# Side chains at a nanobody interface with Trypanosoma cruzi RHS

The target is the putative retrotransposon hot spot protein (RHS) of Trypanosoma cruzi.

Target sequence: MFLKLRSWKRYSLSVFLRVEFVTSMAKDLNELPPPSPSKPRPSVLTLNPHGHPTEATAISKLKSVGHQQELKYRVLYIPTFQTFPLVDGFFFMESPRRTLVGLQMTTASAHHTIPSTVRQFTEHLSMFFNGWEEFAKGLSWDIIYIQHADSTPMENWQRCGPVNTENLSDAEKEIVAFWEKEVHQYQVSVSSRDFRREEALPIVEEEQEQETE

Starting nanobody, numbered sequentially along the chain: EVQLLESGGGEVQPGGSLRLSCAASGFTVEDRPMSWYRQAPGKQREWVSTIYVGGLIQYAESVKGRFTISRDNAKNTLYLQMSSLRAEDTAVYYCAAEKPKTGYGYSQNDELNNYWGQGTLVTVKP

A model of the two together, with the target as the first chain:
């Protein structure tokens, strides 16, 4: 389990570069519905799997080229530092609507966050990308919680902040409101066999035996 | 100017069928998500069905298997074929077209995210 988890996290994001994986996975996305009644909202990745990223790049706090880099659609950004908040990697889609797609690998059945974590995430993006403030206007978010098939599936919407928001500042309440309205959440369970088959073909039978255990 | 005009409502017996139409102008129905909603007297408006760009279709659980959403792009018209109608289906039915997101335009109310028709009344006799 522990060794599979480390291997899982290191390689799983790269599978999003492969259209066959994304197309299959997008069919299995389970929406984690918000607490307020609303119509279901399919992920932009379900609506347009071909908007998946076609390349990956590392992103660091101290990237010095032109202070900031150009934001690009269809690029999987992988932060190099362990303290990066909220997600393990992310990319942007233009169609059907401008969306940040955040990818969070987890073994947990719950992954709630807090307003300061969301704020820190957006502060990092504003430091990474030229024109972030203008780009972020009208940007919706899809967060995909990716679990190994052996994990207990996440079934519930992940909140931002405490259940009782009475004591939050106005700025924190705005983040909670944004989280409830523009941050759409999805869960998918993926087998390590599917991951290993795409990365290491010569040892498929041993990985298949591990998967079925 | 965006306009949505519903028609096809009326009275029907339980178990009966009706087809609702929504004629659209000012945009092309295939270019944005199109939905049906309904509102029974004294109740909040509730979602019924959506057809997305690219053809993905979703239904509320209460109507799944009985209602079919479709569109005719040549006539720029959205349809709702309703069958096996029940008394609880009595409502004013609204056509909705999702607004494009522009600028700072996040709405706190999902109903502000759509253009709306004026509705057509469906009555299923008890």

All structures and binding outcomes here are computed predictions, not measurements.

## CDR2 and the target's prolines

Round 1 tests p.Thr50Asn + p.Tyr52Phe in the nanobody, and the variant is predicted to bind far worse than the start. In the starting binder, Thr50 only grazes target Lys39, while Tyr52 rests against target Pro42 and Leu47 and hydrogen-bonds to the backbone of target Pro40. The variant has no reliable pose. Losing the tyrosine hydroxyl is a plausible cause, but the two edits cannot be separated.

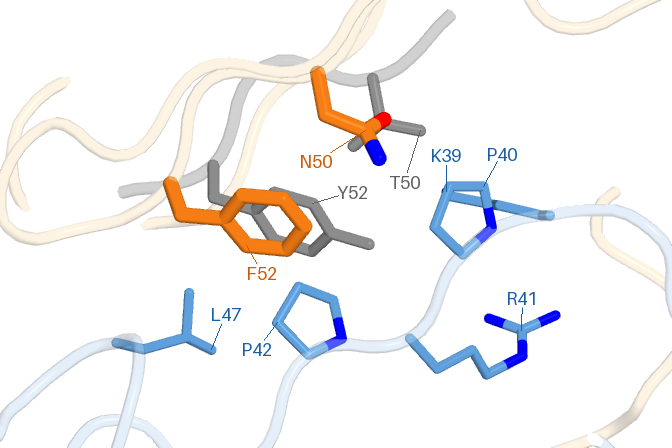
The p.Thr50Asn + p.Tyr52Phe sites, with old side chains gray, new ones orange, and target residues, including Lys39, Pro40, Pro42 and Leu47, blue. These views use one predicted model apiece and draw its polar contacts as dashes; the text counts only contacts that most of the models share.

In round 2, p.Gln58Trp is computed to be strongly unfavorable. Binder Gln58 lies against target Pro40 and Pro42, and with tryptophan the complex cannot be modelled confidently. Aromatic rings often stack well on proline, but this one may be too large for the space.

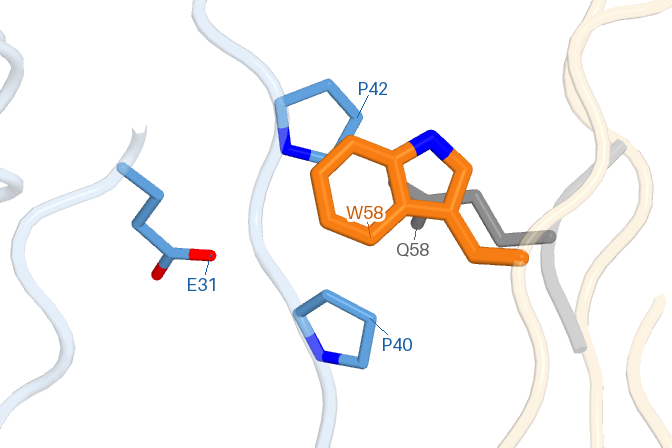
The p.Gln58Trp edit beside target Glu31, Pro40 and Pro42.

Round 3, p.Tyr52Leu, gives a far poorer predicted binder, again without a dependable pose. Leucine is hydrophobic but has neither the flat ring nor the hydroxyl, which suggests that the patch of target Pro40, Pro42 and Leu47 needs more than a greasy partner. The starting design remains the current lead.

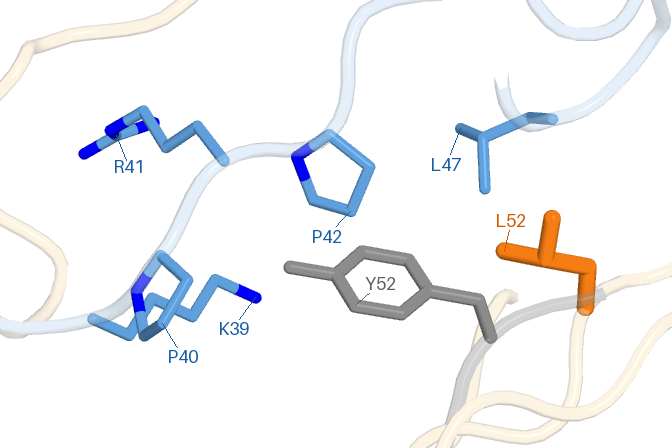
The p.Tyr52Leu edit with target Lys39 to Pro42 and Leu47.

## CDR2 and CDR3 around target Arg41

Round 4 combines p.Gln58Leu + p.Gln108Tyr and is predicted to bind better. Binder Leu58 covers target Pro40 and Pro42 as glutamine did, now with a wholly nonpolar side chain. Binder Gln108 offered a backbone hydrogen bond to target Lys181. Tyr108 also bonds there, adds a backbone hydrogen bond to target Arg41, and nestles among target Pro34, Arg41, Lys181 and His184.

Elsewhere, binder Tyr106 gains contact with target Arg97, and binder Lys101 loses its salt bridge to target Glu182. The new ring's broad packing is a likely contributor, though neither edit is tested alone. Both carry forward in the current lead.

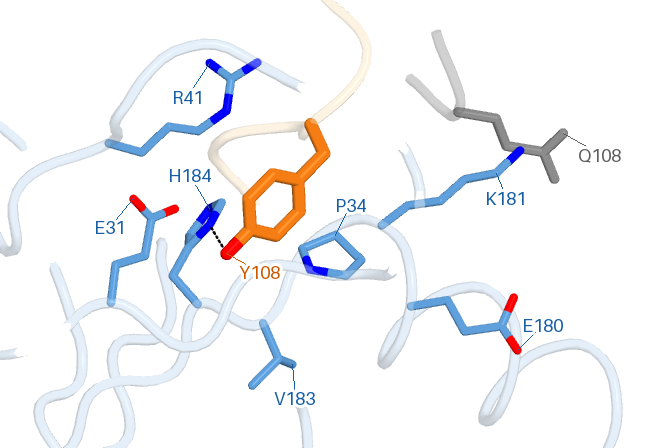
The p.Gln108Tyr edit among target Pro34, Arg41, Lys181 and His184, with the old binder laid onto the new pose.

Round 5, p.Tyr52Ile + p.Tyr106Lys, greatly underperforms the current lead in silico. Beforehand, binder Tyr52 touches target Pro42 and Leu47, and binder Tyr106 lies against target Arg41, Arg97 and His184, with a backbone hydrogen bond to that histidine. No credible pose remains afterward. Removing the ring at 52 or placing a positive charge near the arginines could each be responsible.

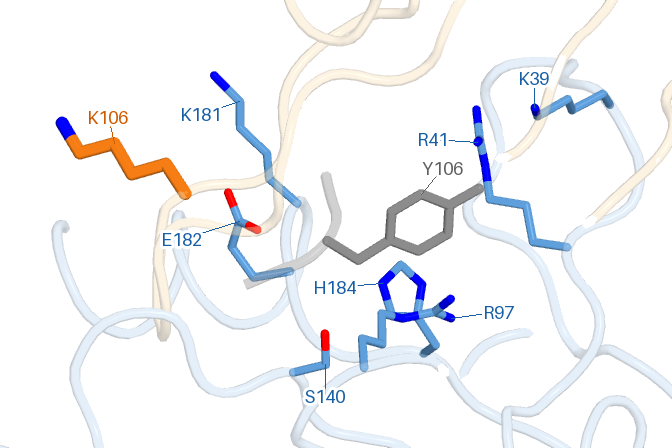
The p.Tyr106Lys edit near target Arg41, Arg97 and His184, with the variant laid onto the earlier pose.

In round 6, p.Asp110Lys is predicted to bind far worse. Binder Asp110 forms a salt bridge with target Arg41, and the variant cannot be placed with confidence. Reversing the charge probably turns attraction into repulsion.

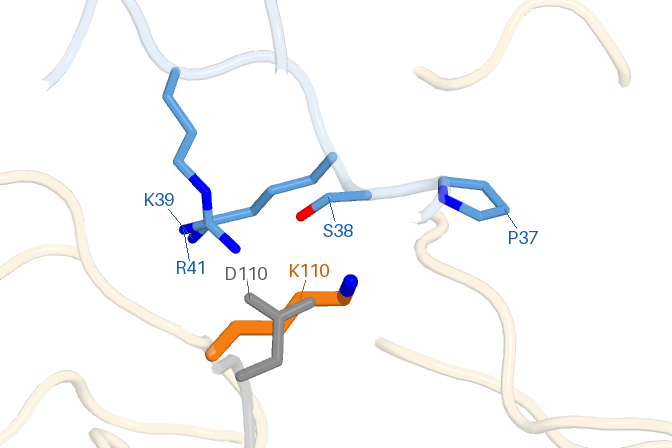
The p.Asp110Lys edit near target Ser38, Lys39 and Arg41, with the variant laid onto the earlier pose.

Round 7 tries p.Asp110Tyr, which is computed to be highly unfavorable. Here too the pose is uncertain. Tyrosine can stack against arginine, but a bulky neutral ring apparently cannot replace the carboxylate facing target Arg41.

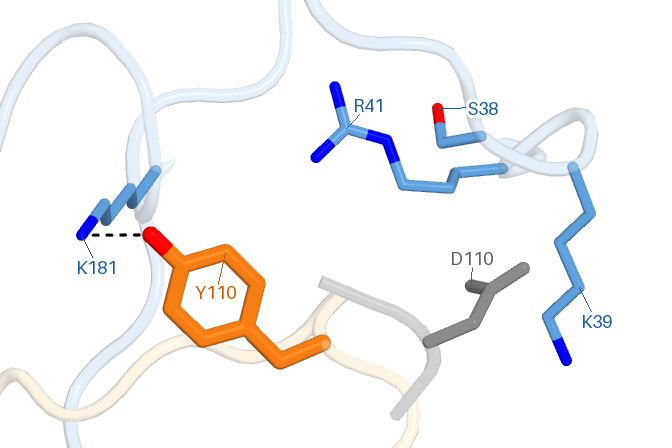
The p.Asp110Tyr edit with target Ser38, Lys39, Arg41 and Lys181.

## CDR3 beside target Arg97 and Lys181

Round 8, p.Lys101Tyr, yields a better predicted binder. Binder Lys101 only skims target Arg98 and Gly138 in the current lead, whereas Tyr101 settles against target Arg97. A neutral ring plausibly suits these arginines better than another positive charge does. Binder Glu98 also recovers the salt bridge to target Lys39 seen in the starting design, and binder Tyr104 gains contact with target Glu182. The edit joins the current lead.

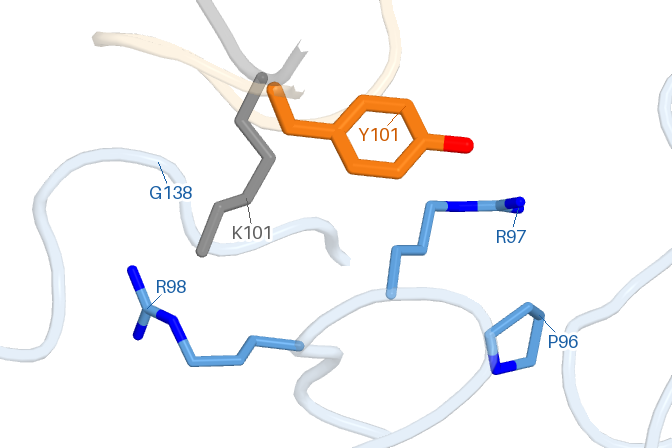
The p.Lys101Tyr edit beside target Pro96, Arg97, Arg98 and Gly138.

In round 9, p.Tyr108Gly underperforms in silico. The ring's packing against target Pro34, Arg41, Lys181 and His184 gives way to glancing contact with target Pro37, Ser38 and Lys181. Binder Asp110 also loses its salt bridge to target Arg41, and new contacts elsewhere in CDR3 do not compensate. The tyrosine may both fill space and steady the loop.

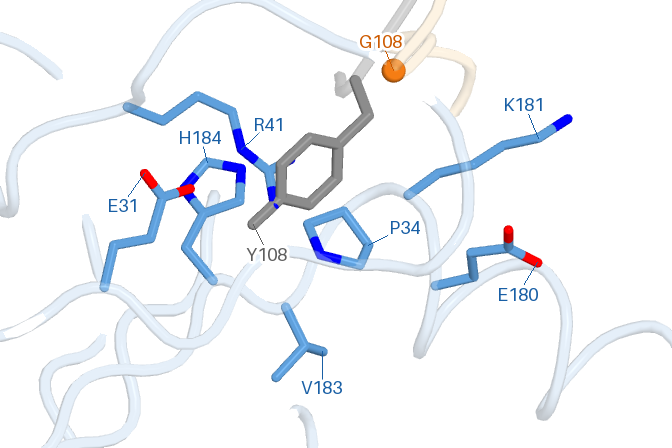
The p.Tyr108Gly edit among target Pro34, Arg41, Lys181 and His184.

## CDR3 facing target Ser38 and Arg41

Round 10 introduces p.Asp110Asn, which is predicted to bind far worse. In the current lead, Asp110 hydrogen-bonds to target Ser38 and pairs with target Arg41. Asparagine keeps the hydrogen bond but not the salt bridge. Other contacts also slip, including binder Leu58 on target Pro40. Because the two side chains are nearly the same shape, the comparison points to charge.

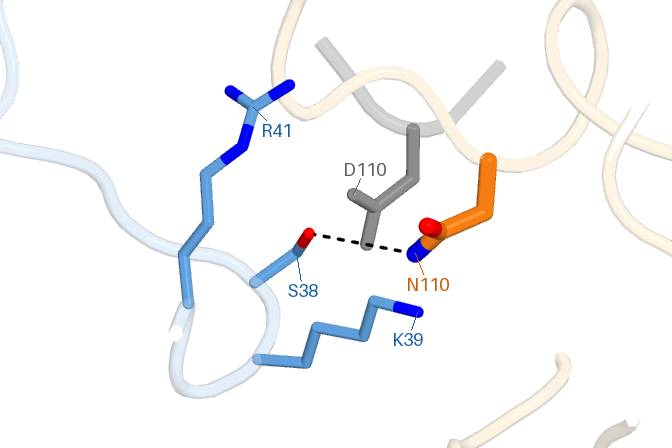
The p.Asp110Asn edit with target Ser38, Lys39 and Arg41.

With p.Asp110Glu, round 11 produces a poorer predicted binder. Glutamate preserves the bonds to target Ser38 and Arg41, and binder Tyr101 and Tyr108 even gain contacts, but the salt bridge from binder Glu98 to target Lys39 disappears. The contacts at 110 do not explain the decline. Perhaps the longer side chain shifts the loop.

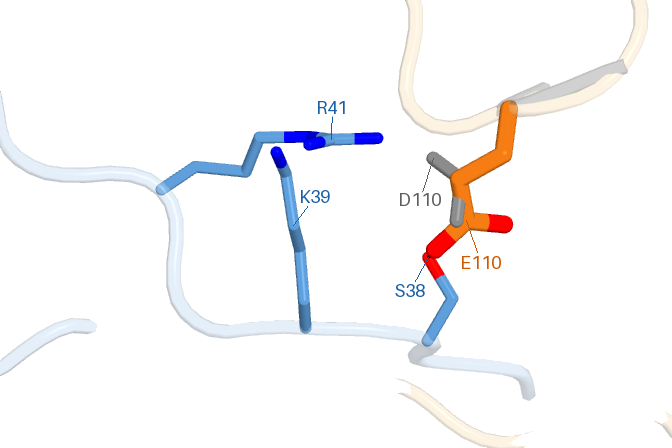
The p.Asp110Glu edit beside target Ser38, Lys39 and Arg41.

## Along the CDR3 loop

In round 12, p.Gly105Trp is computed to be unfavorable. Binder Gly105 has only faint contact with target Gly138 to Ser140 and Glu182, while tryptophan presses against target Gly138, Phe178 and Glu182. However, binder Gly103 loses its backbone hydrogen bond with target Gly138, and binder Tyr104 leaves target Glu182. The added bulk seems to gain surface at its neighbors' expense.

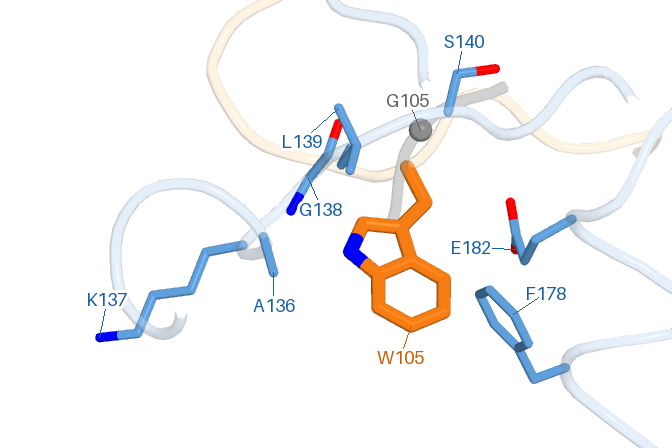
The p.Gly105Trp edit near target Gly138, Phe178 and Glu182.

Round 13, p.Glu98Lys, underperforms by a wide margin in silico. Binder Glu98 pairs with target Lys39, and no trustworthy pose emerges once it is replaced. Repulsion between the two lysines is the likely reason.

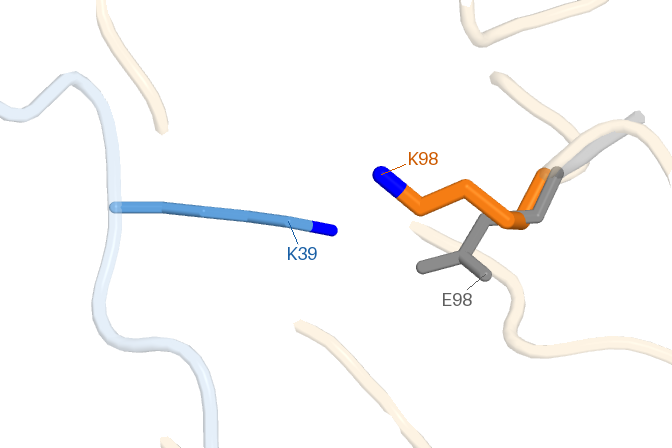
The p.Glu98Lys edit and target Lys39, with the variant laid onto the earlier pose.

Round 14 tests p.Asp110Ser, a far poorer predicted binder. Unlike aspartate, which engages target Ser38 and Arg41, serine holds no stable contact. Backbone hydrogen bonds from binder Gly103 to target Gly138 and from binder Tyr106 to target His184 also vanish. A short, neutral side chain appears unable to anchor the loop.

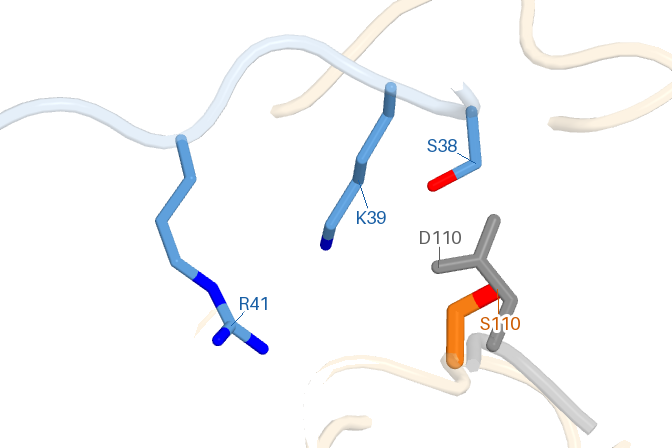
The p.Asp110Ser edit with target Ser38, Lys39 and Arg41.

In round 15, p.Ser107Asp + p.Tyr108Asn is predicted to bind worse. Binder position 107 makes only marginal contact before and after. Binder Asn108 touches target Ser36 instead of the tyrosine's partners, target Pro34, Arg41, Lys181 and His184, and hydrogen bonds rearrange along CDR3. The result agrees with the cost of removing this ring in round 9, although Asp107 may contribute.

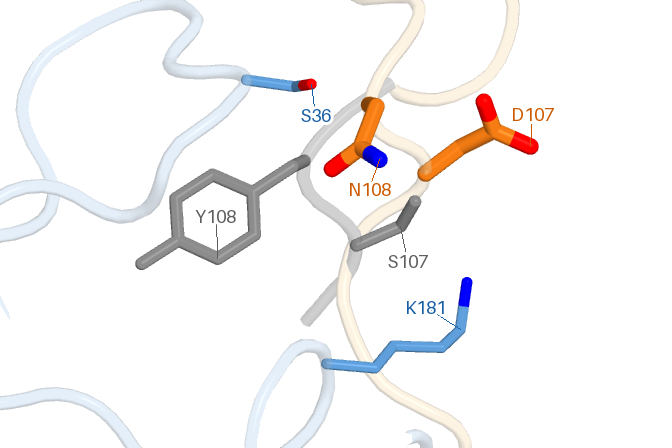
The p.Ser107Asp + p.Tyr108Asn edits near target Ser36 and Lys181, with the old binder laid onto the new pose.

Round 16 pairs p.Leu56Thr + p.Glu98Pro and is computed to be strongly unfavorable. In the current lead, CDR2 residue Leu56 leans on target Pro42 and Glu98 pairs with target Lys39. The variant has no convincing pose. Threonine offers less nonpolar surface, while proline removes the charge and constrains the backbone, so either edit could be responsible.

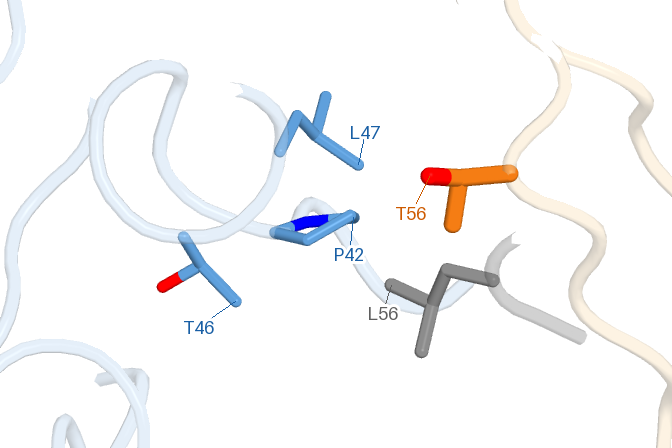
The p.Leu56Thr edit beside target Pro42, Thr46 and Leu47.

Round 17, p.Tyr106Gly, outperforms the current lead in silico. Binder Tyr106 lay against target Arg41, Arg97 and His184, with a backbone hydrogen bond to the histidine. Gly106 instead bonds through its backbone to target Glu182. Binder Tyr101 gains packing against target Gly138 and Ser140 and a hydrogen bond to target Glu182.

In exchange, binder Gly103 and Tyr108 lose their backbone hydrogen bonds to target Gly138 and Arg41, respectively, and binder Tyr104 leaves target Glu182. Glycine's small size and flexibility may let the loop settle more comfortably, so even a well-packed side chain can be dispensable. The edit is kept.

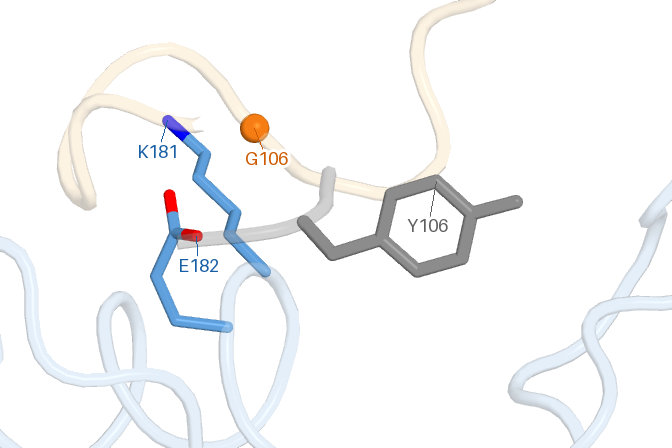
The p.Tyr106Gly edit near target Lys181 and Glu182, with the old binder laid onto the new pose.

## The whole interface

The best design overall carries p.Gln58Leu + p.Lys101Tyr + p.Tyr106Gly + p.Gln108Tyr. It is predicted to bind far better than the start, and its interface is modelled with moderate confidence.

Its sequence: EVQLLESGGGEVQPGGSLRLSCAASGFTVEDRPMSWYRQAPGKQREWVSTIYVGGLILYAESVKGRFTISRDNAKNTLYLQMSSLRAEDTAVYYCAAEKPYTGYGGSYNDELNNYWGQGTLVTVKP

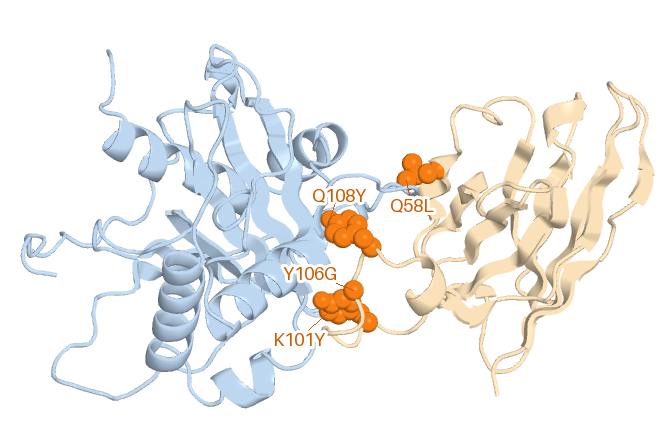
The whole final complex, with the target pale blue, the binder pale orange, and side chains that differ from the start as orange spheres.

The predictions favor a binder that meets the target's Lys39 to Pro42 stretch with acids for its charges and nonpolar surface for its prolines. Binder Glu98 pairs with target Lys39 and binder Asp110 with target Arg41, where both charge and short length seem to matter. Binder Tyr52, Leu56, Leu58 and the untested framework residue Trp47 cover target Pro40, Pro42 and Leu47.

Within CDR3, the predictions favor tyrosine at 101 against target Arg97, tyrosine at 108 among target Pro34, Arg41, Lys181 and His184, and glycine at 105 and 106. In this arrangement, binder Ser107 hydrogen-bonds with target Arg41, Lys181, Glu182 and His184. They disfavor replacing binder Asp110, reversing the charge at 98, giving up tyrosine at 52 or 108, and introducing tryptophan at 58 or 105.